# Mutating a nanobody against a Pectinidae leucine-rich repeat protein

The target is leucine-rich repeat-containing protein 40-like isoform X2, from Pectinidae.

Target sequence: MAAEAALVAQRLQEAQENNKIELNMSDNKLSEFPEEMSEMTDIQTLDISKNQFTCLPDVVYQYSKLHRLKLDHNHISDIDVERLIQMSSLQEVDLRGNPLSPEAKCRLQESSIKVLLDRPEEGDS

Starting nanobody, numbered sequentially along the chain: QVQLVESGGGLVQPRGSLRLSCAASGFTFSSYQMSWYRQAPGKEREMVSTISRSGKYTNYSDSVKGRFTISRDNAKNTVYLHMNSLKPEDTAVYYCNAYSYYDGPWGQGTQVTVSS

The predicted pose of the binder on its target:
Amino acid sequence: MAAEAALVAQRLQEAQENNKIELNMSDNKLSEFPEEMSEMTDIQTLDISKNQFTCLPDVVYQYSKLHRLKLDHNHISDIDVERLIQMSSLQEVDLRGNPLSPEAKCRLQESSIKVLLDRPEEGDS
Amino acid sequence: QVQLVESGGGLVQPRGSLRLSCAASGFTFSSYQMSWYRQAPGKEREMVSTISRSGKYTNYSDSVKGRFTISRDNAKNTVYLHMNSLKPEDTAVYYCNAYSYYDGPWGQGTQVTVSS
């Protein structure tokens, strides 16, 4: 919406001024990426936490230098786990507070990526 | 309830070696990645190494790569950290974790002290 678009444009401009390495778009009610994000391929840290994403936008898989990805507190239930695992620069993904399937959680934890997930409920033993 | 018990720390000379163990209970150990973290006085807790749930895949921080080896034994619900070529900057309390490092629970940790 208009206010979120203005804040997003401001954040993109700030990332430009900081050599396009870190981008924080947290808490903006986003459910889609602006098209400008396709141009920011040098990002090493991306924070899109606390938004309304239901899946991981395709452009994220193109960030070949991405080390850290914060996706926590969205509505992500559908993620291409194999594409995520193949991102050779990716070291850490925060997925806490998302409705991931048990299969996605299991597959992600059979990779070299440090995956932050919600802890099991106390009776999950 | 989830419990994590670290052991194997101690005082060692530089270039020495230690093997840390973490015994886990209260959850299905073989379903989770395990990580080692460390915290030196006055510093933030930092990730040291992570091992996938089967043990097939591992990851190391740059500061320990080539010197430390993480492994796990799912039959014993135990994760290990083999530390070689120890340096004074490795001095810290070492913790294992199966969850986000923000959410605990954490064990008591095991102190590793490398003399300077």

None of these binders has been made or assayed, so all structures and binding effects are predictions.

1. The nanobody's CDR2 loop receives Ser52→Leu and Arg53→Gln, a pair predicted to be strongly deleterious. In the parent sequence, Ser52 hydrogen-bonds to target Glu110, while Arg53 bonds to the backbone of target Cys106 and Gln109. The mutant cannot be placed reliably on the target, so its contacts are unknown, though leucine has no hydroxyl to offer Glu110.

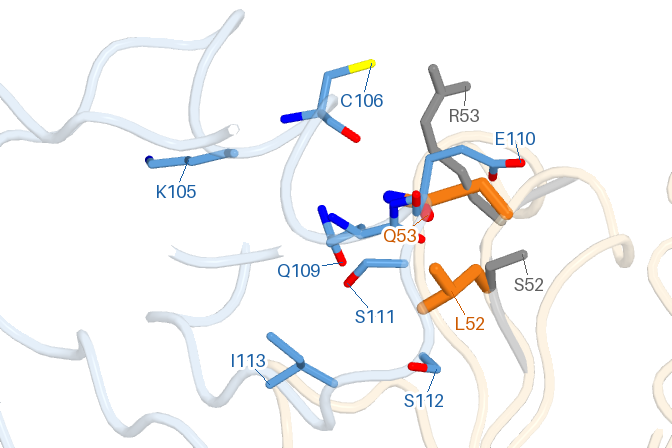
Ser52→Leu and Arg53→Gln overlaid on the parent pose, with old side chains gray, new ones orange and target residues, including Cys106, Gln109 and Glu110, blue. In every panel, a dashed line is a polar contact in that particular model; the text follows the consensus of the predictions, so the two can differ.

2. Combining Thr50→Asn in CDR2 with Tyr102→Glu in CDR3 is predicted to be beneficial. Asn50 rests against target Lys114, as threonine does. Glu102 replaces aromatic packing on target Arg96 with a salt bridge, while binder Tyr32 loses its hydrogen bond to target Asp124. Charge pairing may explain the gain, but neither mutation is tested alone. Both enter the parent sequence.

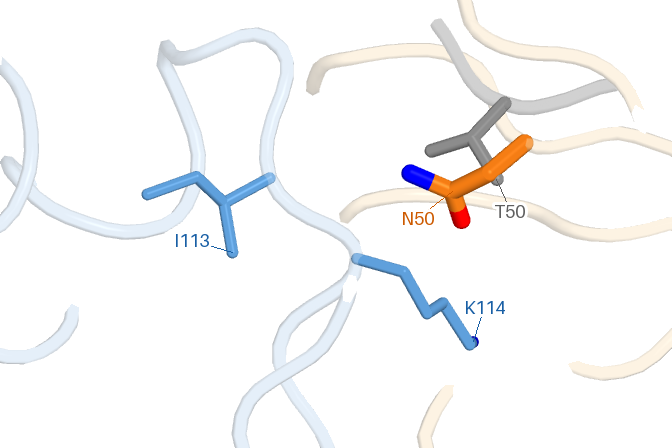
Thr50→Asn beside target Ile113 and Lys114.

3. On its own, Ser100→Gln in CDR3 is predicted to be deleterious. Serine touches and hydrogen-bonds to target Arg96, whereas the longer glutamine finds no lasting partner. Binder Tyr101 gains packing against target Arg119, apparently too little to compensate.

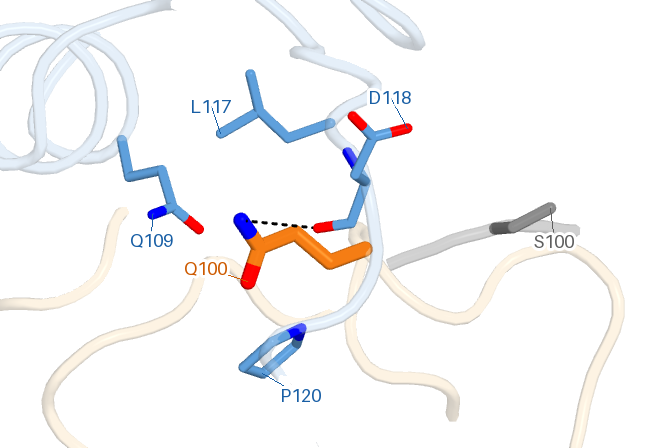
Ser100→Gln near target Gln109, Leu117, Asp118 and Pro120, with the parent overlaid on the mutant pose.

4. A mutant carrying Thr28→His in CDR1 and Tyr57→His in CDR2 is predicted to be deleterious. His28 leans on target Ser125, which threonine only grazes. Tyr57 covers target Glu110, Ser111 and Ser112, but the smaller histidine ring misses Ser111. Binder Arg53 and Asn59 also lose hydrogen bonds to the target backbone, so a looser CDR2 may outweigh two new bonds from binder Gln33.

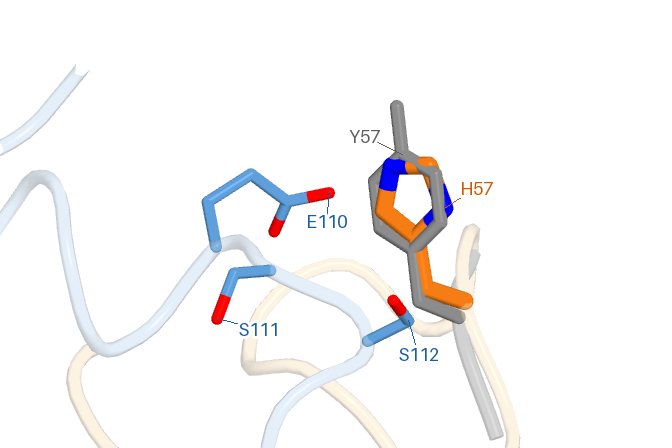
Tyr57→His beside target Glu110, Ser111 and Ser112.

5. In CDR1, Ser31→Gln is predicted to be neutral. Either residue bonds to target Gln109 through its own backbone, which probably explains why the side chain matters little. An added bond from binder Thr28 to target Ser125 brings no clear advantage, and the parent sequence keeps serine.

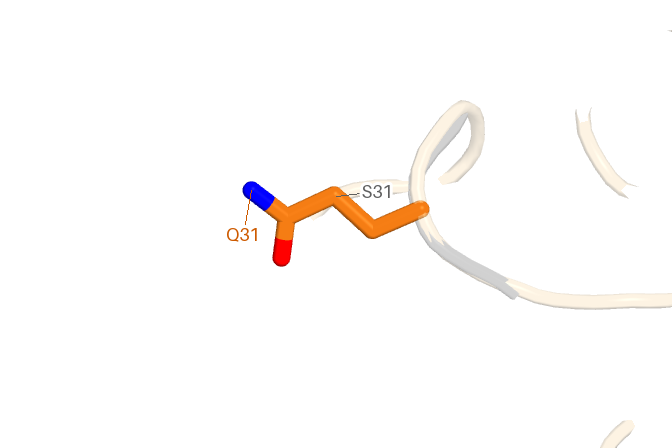
Ser31→Gln, with no target residue near enough to draw.

6. Two CDR3 mutations, Tyr99→Asn and Gly104→Asp, are together predicted to be deleterious. The tyrosine lies against target Arg119 and Pro120, while asparagine here touches Val115 instead. Asp104 gains a salt bridge to target Arg119, but binder Ser100 loses its bond to target Arg96, and binder Arg53 loses contacts too. A new salt bridge need not repay losses elsewhere.

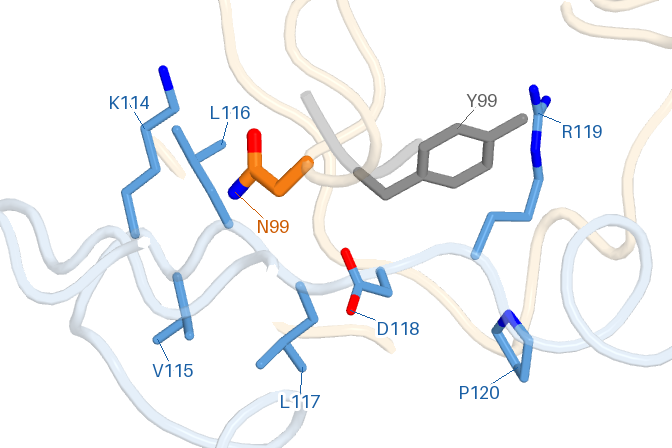
Tyr99→Asn alongside target residues Lys114 to Pro120.

7. With Tyr101→Trp and Gly104→Ser in CDR3, the predicted effect is deleterious. Tyr101 has no stable target contact, and tryptophan merely brushes target Leu117 and Arg119. Ser104 lacks even glycine's faint contact with that arginine. The added bulk seems to buy little, while binder Arg53 gives up its bond to target Cys106 and its packing on Glu110.

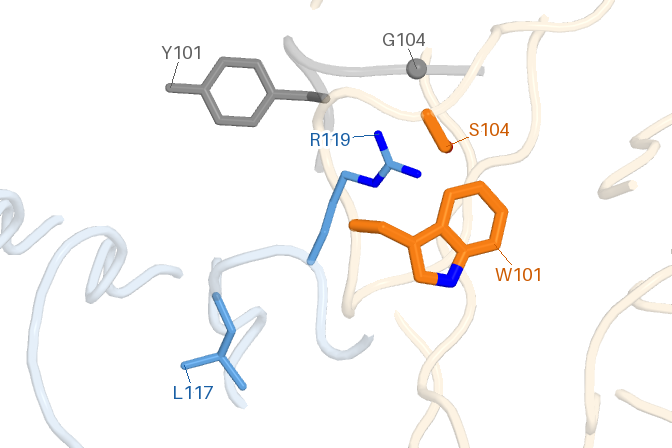
Tyr101→Trp and Gly104→Ser near target Leu117 and Arg119, with the parent overlaid on the mutant pose.

8. The single CDR2 mutation Ser54→Asn is predicted to be strongly deleterious. Ser54 holds target Glu110 through both its backbone and its hydroxyl. Asparagine hardly contacts the glutamate, and binder Ser52 loses its bond to it as well. Even a new salt bridge from binder Arg53 to Glu110 fails to compensate, suggesting that this carboxylate prefers small, closely placed hydrogen-bond donors.

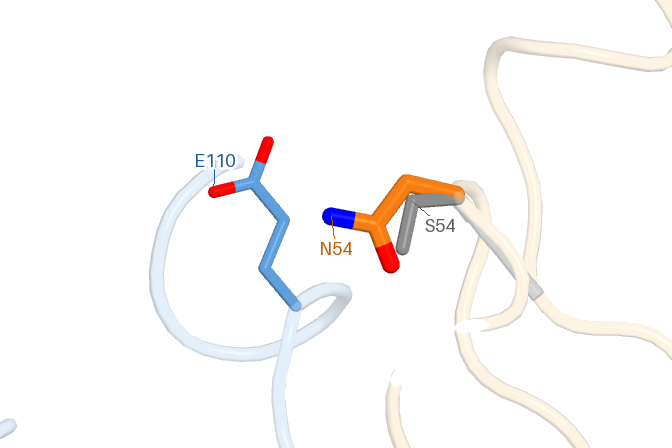
Ser54→Asn beside target Glu110.

9. Pairing Asn59→Val in CDR2 with Ser100→Val in CDR3 is predicted to be deleterious. Hydrogen bonds to the target's Ser112 backbone and Arg96 give way to packing on Ser112 and Leu117, respectively. Binder Ser35 also loses its bond to target Lys114. Valine side chains cannot hydrogen-bond, and their packing may be too modest a replacement.

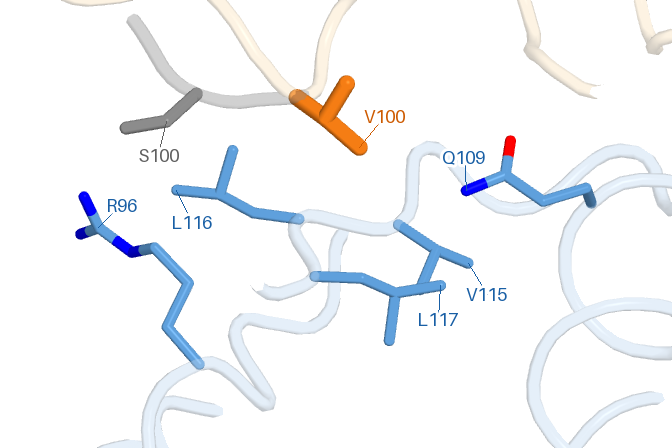
Ser100→Val among target Arg96, Gln109 and Val115 to Leu117.

10. Tyr32→Met in CDR1 comes with Gly104→Lys in CDR3, and the result is predicted to be strongly deleterious. Tyr32 sits against target Pro120, whereas methionine only skims Gln109. Lys104 finds no steady partner, perhaps repelled by target Arg119. Binder Tyr99 also comes away from target Arg119 and Pro120, so both aromatic contacts with that proline disappear.

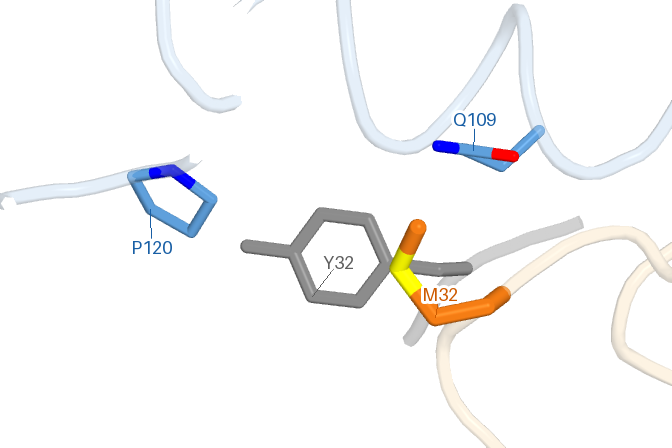
Tyr32→Met with target Gln109 and Pro120.

11. Together, Phe27→Gly in CDR1 and Tyr99→Trp in CDR3 are predicted to be deleterious. The larger ring at 99 moves from target Arg119 and Pro120 to Ile113 and Lys114, and binder Ser100 loses its bond to target Arg96. Neither residue at 27 steadily touches the target, so contacts cannot reveal that mutation's share.

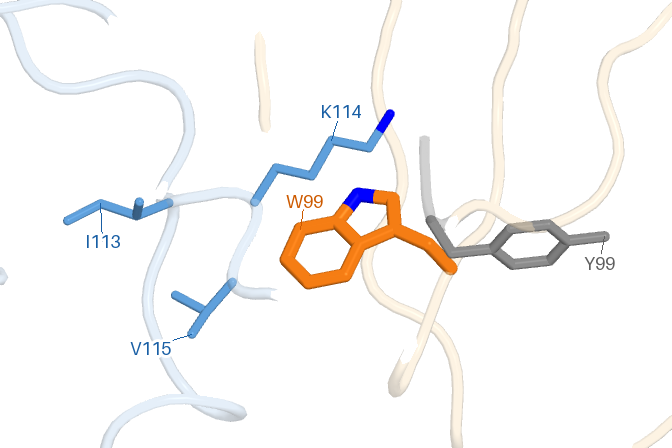
Tyr99→Trp near target Ile113, Lys114 and Val115, with the parent overlaid on the mutant pose.

12. For Ser35→Tyr in CDR1 plus Tyr99→His in CDR3, the predicted effect is strongly deleterious. Histidine preserves the packing on target Arg119 and Pro120. Tyr35 trades serine's hydrogen bond to target Lys114 for packing, and bonds to the Val115 backbone. Binder Asn50 leaves Lys114, and binder Ser52 and Asn59 lose their bonds to target Glu110 and Ser112, suggesting that bulk at 35 displaces CDR2.

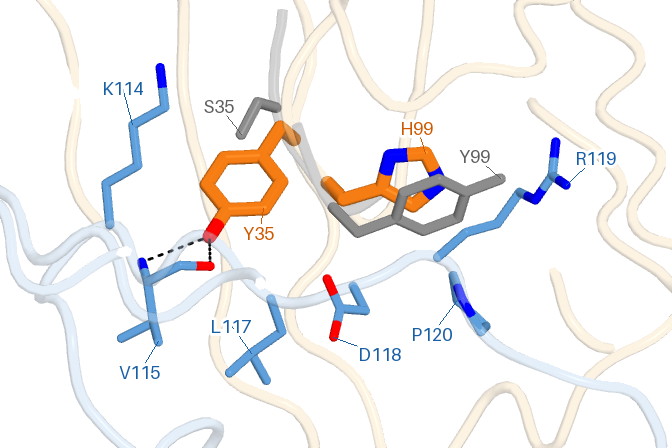
Ser35→Tyr and Tyr99→His with target Lys114, Val115, Arg119 and Pro120.

13. Arg53→Thr, alone in CDR2, is predicted to be beneficial. Threonine gives up arginine's bond to target Cys106 but keeps the backbone bond and packing with Gln109. It also hydrogen-bonds to target Glu110 through both backbone and hydroxyl, joining binder Ser52 and Ser54. Another short donor around this carboxylate plausibly explains the gain, and Thr53 joins the parent sequence.

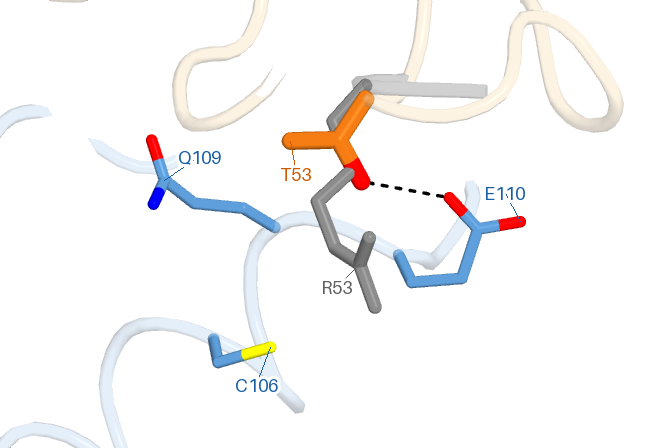
Arg53→Thr beside target Cys106, Gln109 and Glu110.

14. The neighboring CDR3 mutations Tyr99→Asn and Ser100→Ile are jointly predicted to be beneficial. In the parent sequence, Tyr99 spans target Leu117 to Pro120, and Ser100 bonds to target Arg96. Now Asn99 hydrogen-bonds to target Gln109 and the Val115 backbone, while Ile100 covers target Leu117, Asp118 and Arg119. Isoleucine seems to take over much of the tyrosine's packing, which could explain why Asn99 fares better here than in mutant 6. Both mutations are carried forward.

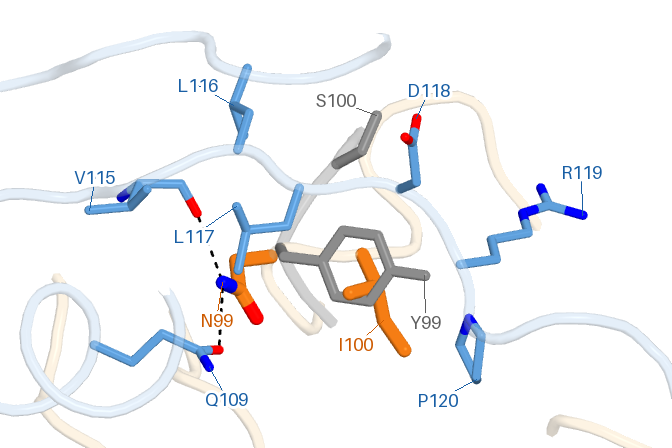
Tyr99→Asn and Ser100→Ile with target Gln109 and Val115 to Pro120.

15. Introducing Ser52→Leu in CDR2 with Asn99→Arg in CDR3 is predicted to be strongly deleterious. The mutations remove the side chains that bond to target Glu110 and to Gln109 and Val115, respectively. No trustworthy pose emerges, so crowding by the larger residues is only a guess. Mutant 1 shares Leu52 and also lacks a reliable pose, which casts suspicion on leucine without isolating it.

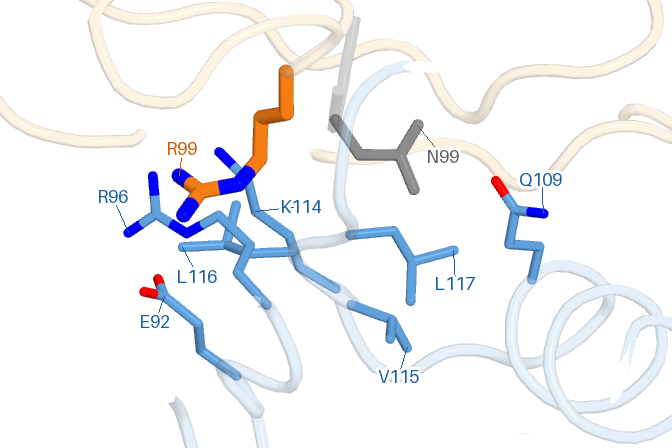
Asn99→Arg overlaid on the parent pose, near target residues including Arg96, Gln109 and Val115.

The best design is mutant 14, which carries Thr50→Asn, Arg53→Thr, Tyr99→Asn, Ser100→Ile and Tyr102→Glu. Its interface is modelled with confidence, and it is predicted to be a large improvement on the starting nanobody.

Final sequence: QVQLVESGGGLVQPRGSLRLSCAASGFTFSSYQMSWYRQAPGKEREMVSNISTSGKYTNYSDSVKGRFTISRDNAKNTVYLHMNSLKPEDTAVYYCNANIYEDGPWGQGTQVTVSS

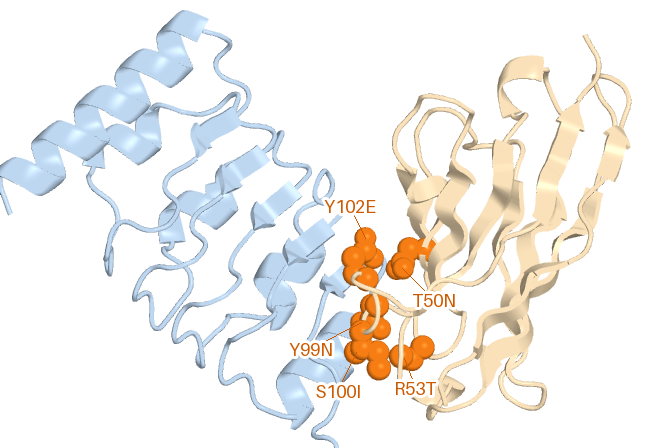
The final complex, with the target pale blue, the binder pale orange and side chains that differ from the start as orange spheres.

Most clearly, the predictions favor small hydroxyl side chains around target Glu110, supplied by binder Ser52, Thr53 and Ser54. Beside them, the binder's aromatic Tyr57 covers target Glu110 to Ser112, and the amides of binder Gln33 and Asn59 bond to the target backbone. Target Lys114 is met by the binder's compact, polar Ser35 and Asn50, along with framework Tyr37.

In CDR3, the predictions favor a short amide at 99 paired with a hydrophobic isoleucine at 100, which lies along target Leu117 to Arg119. An acidic residue near target Arg96 also appears useful, although in the final design binder Asp103 makes that salt bridge and Glu102 rests on target Leu116.

The predictions argue against asparagine at binder position 54 and glutamine at 100. With less certainty, because these mutations come in pairs, they also disfavor leucine at 52, bulk at 35, replacing Tyr32 or Tyr57, and adding a side chain at Gly104. Any new contact is best weighed against what the rest of the interface loses.